# Designing a minibinder against an Imm11 family protein

A methionine on a strand of the target offers a partner two things at once: a flexible, nonpolar side chain and a backbone available for hydrogen bonding. Around it lie aromatic rings and charged groups. The target is an Imm11 family protein from Oscillatoriales, possibly a single domain of it.

Target sequence: MNLYYPLPDSDTYDCLNAVNSEDFKILMYFMGYPAYQHYEGMPSAWKPIPVEIERREKSGHFPSLSGHPLVVSEEARKILQPLIGESVQFLPLICSSGNYAVLKVVDVVDCLDYTRAVVSRFRSSGRVMIIKSYAFKEGCIGDRAIFQLPEFNTVLVSQAFKDCVDRNGLEGLIFRQVA

The binder has 75 residues and meets the target mainly through its N-terminal loop and three helices.

Starting binder: MIHINFDEVMLHMKEKLEEGESKTSVIKEFVNIIKEHVDPSFKNYRKMMVKMIVEFFDSFDGDFEDSYENDVLNL

A model of the two together, with the target as the first chain:
Amino acid sequence: MNLYYPLPDSDTYDCLNAVNSEDFKILMYFMGYPAYQHYEGMPSAWKPIPVEIERREKSGHFPSLSGHPLVVSEEARKILQPLIGESVQFLPLICSSGNYAVLKVVDVVDCLDYTRAVVSRFRSSGRVMIIKSYAFKEGCIGDRAIFQLPEFNTVLVSQAFKDCVDRNGLEGLIFRQVA
Amino acid sequence: MIHINFDEVMLHMKEKLEEGESKTSVIKEFVNIIKEHVDPSFKNYRKMMVKMIVEFFDSFDGDFEDSYENDVLNL
Repeated sequence: MNLYYPLPDSDTYDCLNAVNSEDFKILMYFMGYPAYQHYEGMPSAWKPIPVEIERREKSGHFPSLSGHPLVVSEEARKILQPLIGESVQFLPLICSSGNYAVLKVVDVVDCLDYTRAVVSRFRSSGRVMIIKSYAFKEGCIGDRAIFQLPEFNTVLVSQAFKDCVDRNGLEGLIFRQVA
Repeated sequence: MIHINFDEVMLHMKEKLEEGESKTSVIKEFVNIIKEHVDPSFKNYRKMMVKMIVEFFDSFDGDFEDSYENDVLNL
């Protein structure tokens, strides 16, 4: 089984930036990031936030948005929808340069095998700081095309996902193999 | 490939600020984590990590100086 950590290629392809920091805070809250969960007055439903483009050499299908959440163009969304639609929510953005959405993975799988994985931890809290080497519980992932680990808000994707991206000529995503 | 658990890094920084550590001290700790674990040739990845931190501090406290971003890239 081949698994990949997908990373936007922000060296070559256009990036997005939130126009204001309050909207970025709202995004991080909706993505479930622990550091953002204690803010008061957060909206109960997603409303598209404005972003602006930071130009690079090329326009791609997976622009970074401050480097953390995956973002998809409308073309990538349509192509990937049949493969991933049950595992994700799409959070629309407002951008004059195109139709983009943040890809929020809702399929969270506790599949990391800590008896075999190599991690480093913060000394004071014991929380995982870095994953140096992945290992997975047998049979835990199944045929999932995309999922998230509970500790990391990090998206992992299958070979089927990578093949779909490659076969359809979608550009802007680097796949770093983790299994 | 090393994967920095940015969610836990942000939570760690938030807790340190709440305990009364200065922004400067917390930023230096994060810069040292990046310096230790991210190859300098990954310029845009380092910039991305710094940008996420700037946005975190803007969200938490409302002000962040651009000089810290440049200092990270020069370390």

No experiment stands behind these structures or binding outcomes; all are predictions. Each round alters the parent sequence, meaning the best design so far, and is judged against it. Only a predicted gain is carried forward.

## Round 1: I33V

Binder Ile33, in helix 2, rests against target Met129. Shortening it to valine is predicted to be harmless. Val33 still reaches Met129, so the extra carbon appears dispensable.

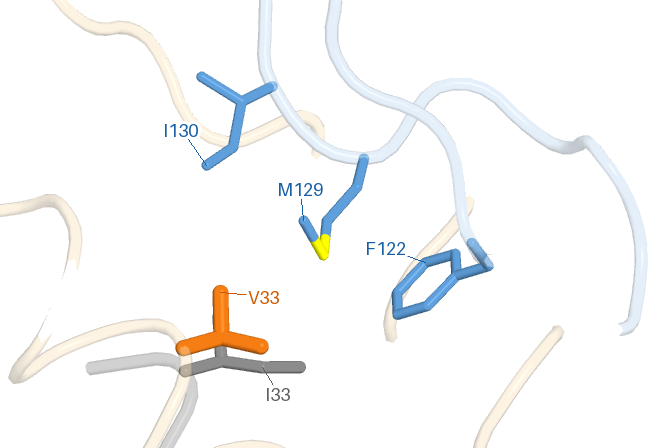
I33V, with the old side chain in gray, the new one in orange, and target Phe122, Met129 and Ile130 in blue. In every panel, a dashed line is a polar contact in that particular model; the text goes by what most predictions agree on, which may be fewer bonds.

## Round 2: M52D

In helix 3, binder Met52 lies against target His68. With aspartate, the predicted effect is neutral. Asp52 touches target Ser66 and hydrogen bonds to His68 and the Gly67 backbone. These bonds may only repay the cost of removing water from a carboxylate.

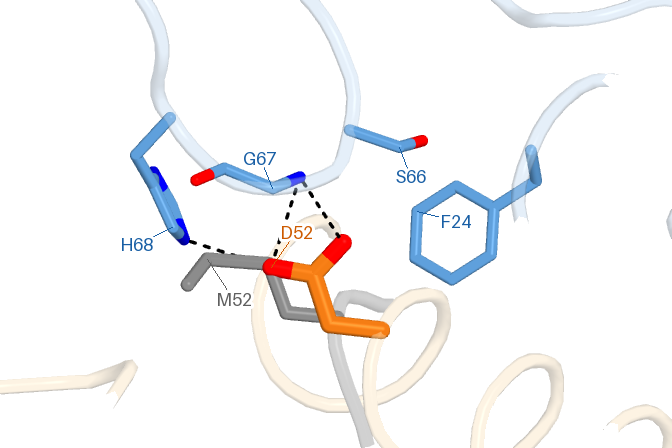
M52D beside target Ser66, Gly67 and His68.

## Round 3: F6L

Binder Phe6, in helix 1, has no lasting contact with the target. Leucine leaves predicted binding about the same. It makes no consistent contact either, and new contacts elsewhere bring no evident advantage.

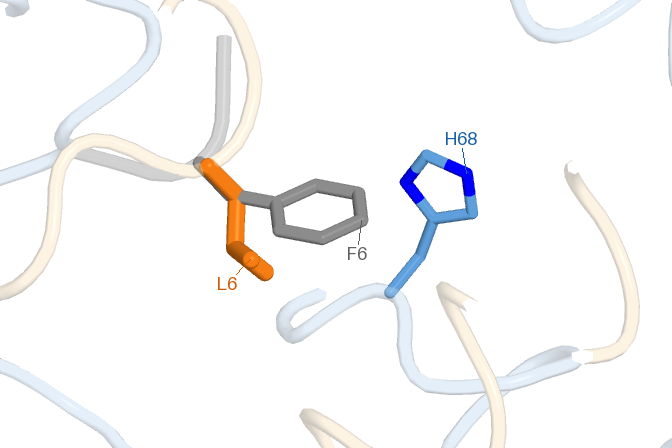
F6L with target His68.

## Round 4: M1W

The binder's first residue, Met1, leans on target Arg176. The tryptophan variant is predicted to bind about as tightly as the parent sequence. Its ring covers target Tyr5 and Val178 as well as Arg176, but extra contact at a possibly mobile chain end may be worth little.

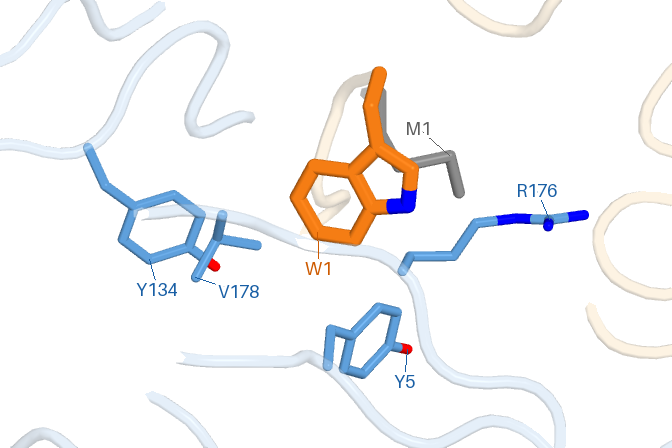
M1W among target Tyr5, Arg176 and Val178.

## Round 5: S59E

Binder Ser59, in helix 3, sits against target Lys25. Glutamate brings a predicted loss. The variant cannot be placed reliably on the target, so no contacts explain the result. Although an acid beside lysine looks attractive, the longer side chain may not fit.

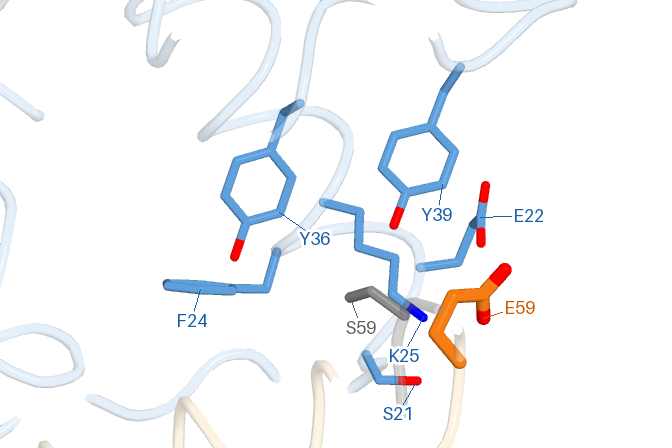
S59E near target Phe24, Lys25 and Tyr36.

## Round 6: N5D and M10F

In the binder's N-terminal loop, Asn5 hydrogen bonds to the backbone of target Val128 and Met129 and touches Met129 and Phe152. Binder Met10, in helix 1, meets target Tyr33 and Tyr36. Together the changes are predicted to be harmful. No dependable model of the complex emerges. A charge in nonpolar surroundings or a bulky ring could be responsible, and the pair does not separate them.

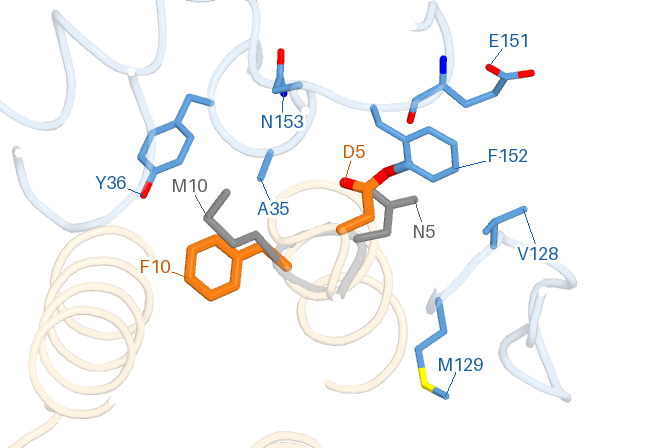
N5D and M10F with target Tyr36, Val128, Met129 and Phe152.

## Round 7: H37L and N44R

Binder His37, in helix 2, contacts target Ile130, while binder Asn44, in helix 3, only grazes target Ser10 and Asp11. This variant is predicted to bind more weakly. Its position on the target is uncertain, so neither change can be singled out, and a salt bridge from the arginine cannot be assumed.

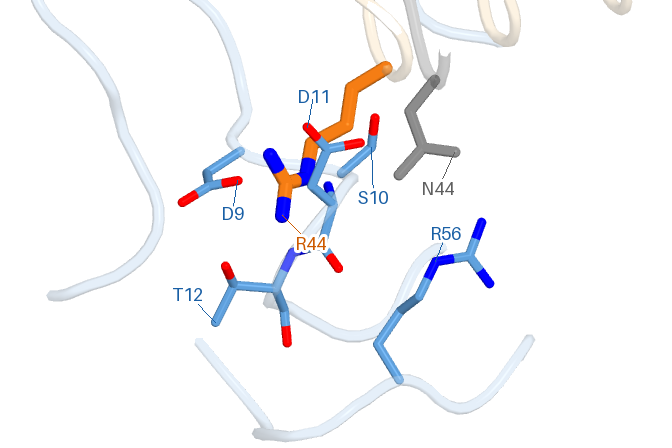
N44R, with the variant laid onto the earlier design's pose, near target Asp9, Ser10 and Asp11.

## Round 8: H37Y and M52G

Binder His37 and Met52 touch target Ile130 and His68, respectively. Replacing both makes little predicted difference. Tyr37 spans target Met129 and Ile130, while Gly52 scarcely reaches the target. As aspartate was also tolerated, the side chain at 52 probably matters little, though tyrosine could be offsetting a loss.

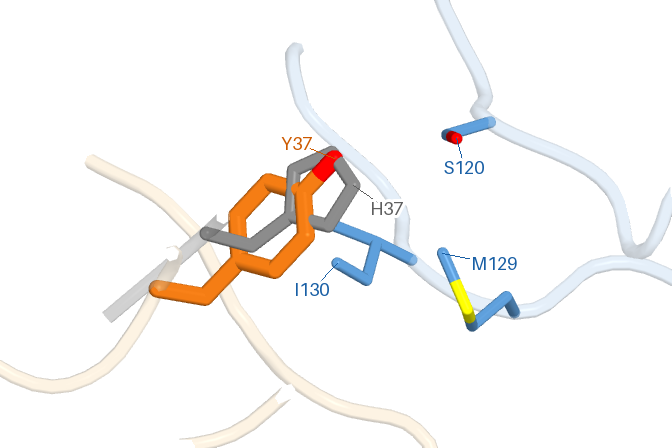
H37Y beside target Met129 and Ile130.

## Round 9: N44Q

Binder Asn44 lies just within reach of target Ser10 and Asp11. Glutamine gives a predicted gain and enters the parent sequence. Gln44 hydrogen bonds to target Asp9, Ser10 and Asp11 and touches Ile174. One extra methylene probably lets the same neutral amide engage this polar loop.

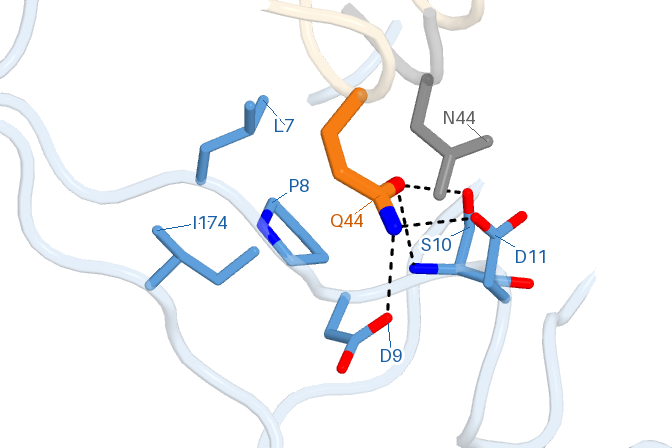
N44Q, with the old binder laid onto the new pose, near target Asp9, Ser10, Asp11 and Ile174.

## Round 10: L11S

Binder Leu11, in helix 1, covers target Pro34. The predicted effect of serine is negative. Ser11 only brushes target Pro34 and Arg127, and binder Lys14 loses its hold on target Ala35. A small hydroxyl group seems a poor substitute for leucine against the nonpolar proline ring.

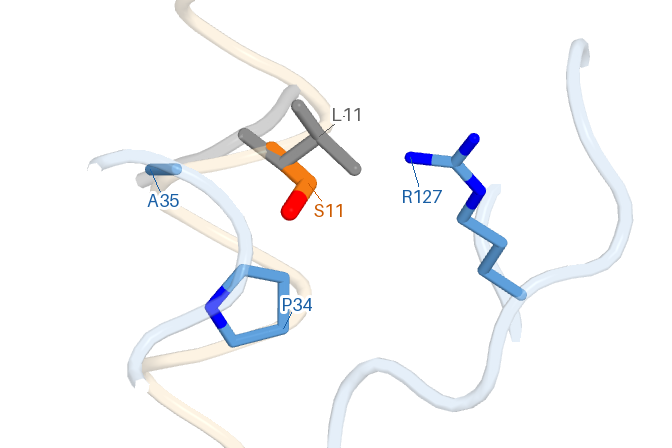
L11S with target Pro34, Ala35 and Arg127.

## Round 11: E8Y

Binder Glu8, in helix 1, forms a salt bridge with target Arg127. The tyrosine variant is predicted to bind more tightly and becomes the parent sequence. Tyr8 lies against target Arg127 and Glu151. Its broad ring may be worth more than an exposed salt bridge, and removing a negative charge near Glu151 may also help.

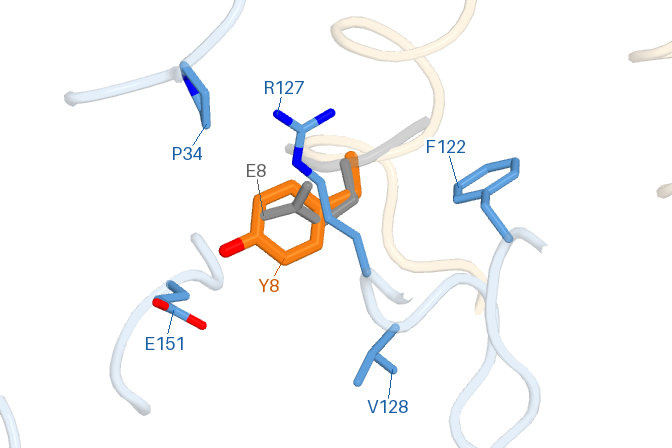
E8Y beside target Arg127 and Glu151.

## Round 12: M48N

From helix 3, binder Met48 reaches target Leu7 and His68. Asparagine is predicted to be harmful. Asn48 gives up these partners for target Gly67, suggesting that a short polar group cannot replace methionine's long nonpolar chain.

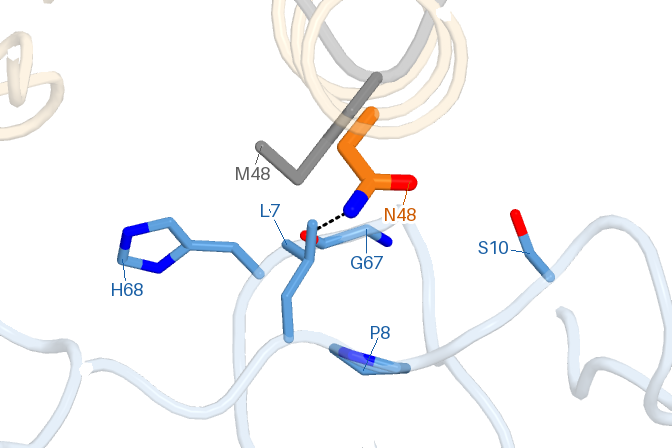
M48N with target Leu7, Gly67 and His68.

## Round 13: D7E

Binder Asp7, in helix 1, nestles among target Tyr33, Pro34 and Phe152 and hydrogen bonds to Asn153. Lengthening the acid has a neutral predicted effect. Glu7 stays against Tyr33, Pro34 and Asn153 without those hydrogen bonds. A new bond from binder His3 to target Thr154 may compensate.

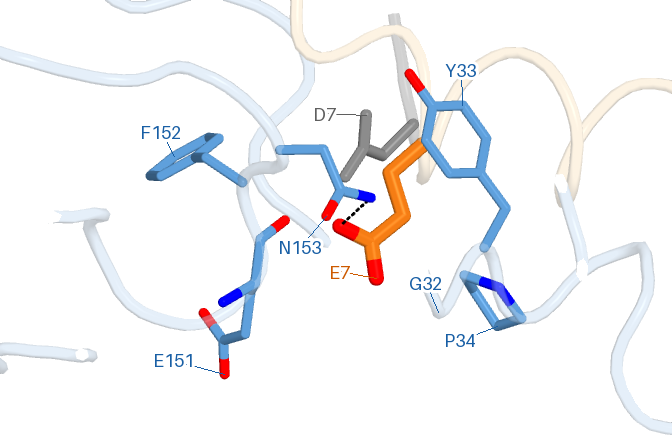
D7E among target Tyr33, Pro34, Phe152 and Asn153.

## Round 14: H37L and S59V

Binder His37 rests on target Ile130, and binder Ser59 now touches target Phe24 and hydrogen bonds to Lys25 and Tyr36. The result is a predicted loss. Leu37 still meets Ile130, but Val59 has no stable partner. The missing hydroxyl is a plausible cause, although H37L also appeared in the predicted loss of round 7 and may contribute.

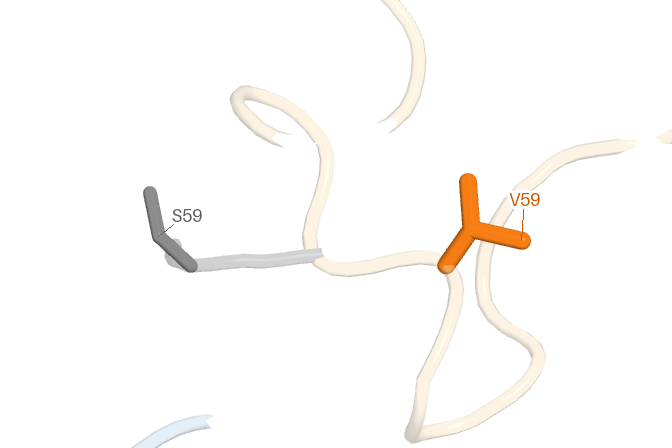
S59V, with the old binder laid onto the new pose and no target residue close enough to draw.

## Round 15: D7S

The parent sequence still has Asp7, bonded to target Asn153 and flanked by Tyr33, Pro34 and Phe152. Serine is predicted to be helpful and is kept. Ser7 touches Pro34 and preserves the hydrogen bonds to Asn153. Since glutamate made no clear difference, the benefit may come from keeping those bonds while shedding charge and bulk.

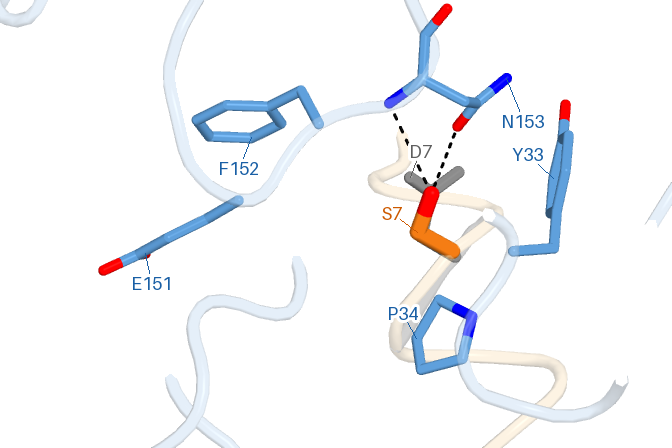
D7S with target Pro34, Glu151 and Asn153.

## Round 16: Y45H

Binder Tyr45, in helix 3, lies against target Tyr5. With histidine, the design is predicted to bind more weakly. His45 makes only glancing contact with target Tyr5 and Leu7, so its smaller, more polar ring probably covers this nonpolar patch less well.

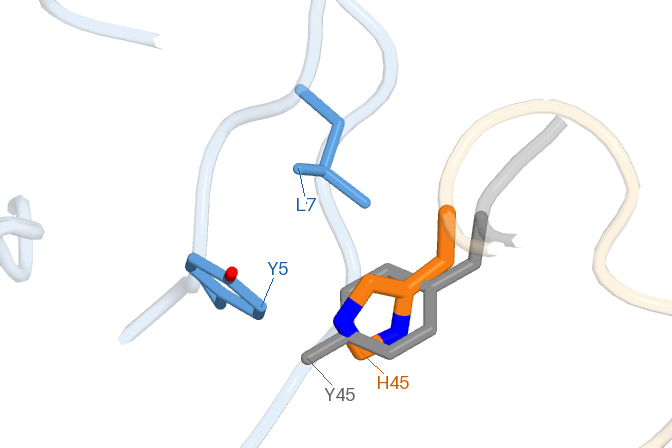
Y45H beside target Tyr5 and Leu7.

## Round 17: H3E

In the N-terminal loop, binder His3 pairs its backbone with target Ile131, touches Tyr5 and hydrogen bonds to Tyr134. Glutamate is predicted to be harmless. Glu3 keeps these interactions and adds a bond to target Thr154, while binder Ile4 loses contact with target Ile130. The backbone pairing may matter more than the side chain.

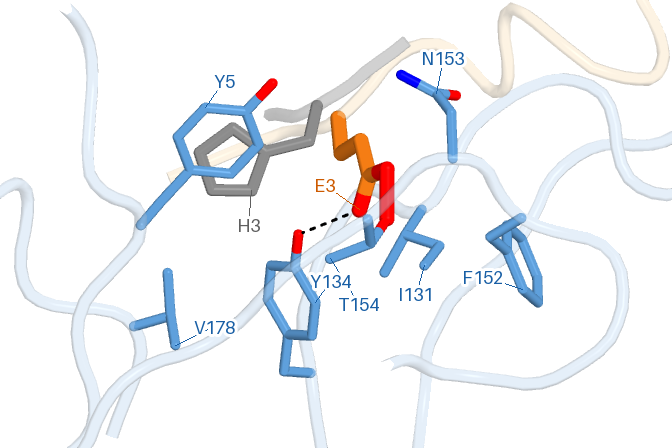
H3E among target Tyr5, Ile131, Tyr134 and Thr154.

## Round 18: I2N and N5V

In the same loop, binder Ile2 touches target Lys132. Binder Asn5 contacts target Met129 and Phe152 and bonds to the backbone of Val128, Met129 and Glu151. The predicted effect is positive, and both changes are kept. Asn2 meets target Ile130 and Lys132. Val5 retains the backbone pairing and fits among target Val128, Met129, Ile131 and Phe152. Valine plausibly suits this nonpolar, strand-like setting, but neither change is tested alone.

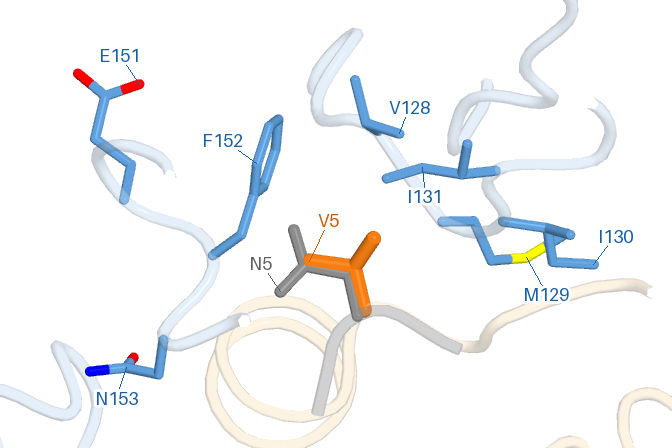
N5V among target Val128, Met129, Ile131 and Phe152.

## What this target wants from a binder

The best design comes from round 18 and carries I2N, N5V, D7S, E8Y and N44Q. It is predicted to bind far more tightly than the starting binder, and its interface is modelled with confidence.

Final binder: MNHIVFSYVMLHMKEKLEEGESKTSVIKEFVNIIKEHVDPSFKQYRKMMVKMIVEFFDSFDGDFEDSYENDVLNL

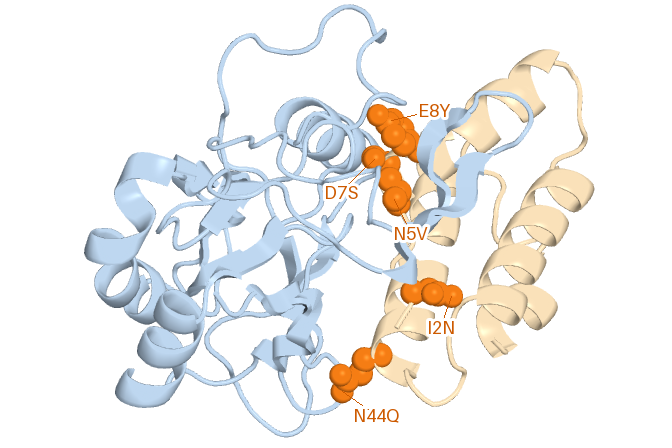
The final complex, with the target in pale blue, the binder in pale orange and the changed side chains as orange spheres.

The predictions favor a binder whose backbone at positions 3 and 5 pairs with target Ile131 and Met129, with valine at 5 accompanied by asparagine at 2. In helix 1, they favor a small, neutral hydrogen bonding residue at 7, tyrosine at 8 against target Arg127 and Glu151, and a nonpolar side chain at 11 over target Pro34.

In helix 3, they favor a large aromatic ring at 45 and a long nonpolar chain at 48, covering target Tyr5, Leu7 and His68, along with serine at 59 and glutamine at 44. Individual bonds deserve caution. In the final model, binder Gln44 no longer shows its earlier contacts, binder Lys47 pairs with target Asp11, and binder Ser7 bonds to the backbone of target Glu151 and Phe152.

Binder positions 1, 3, 6, 33 and 52 accept the substitutions tried without predicted benefit. The predictions argue against smaller, more polar residues at 11, 45 and 48, against glutamate at 59, and against combining N5D with M10F or H37L with either N44R or S59V.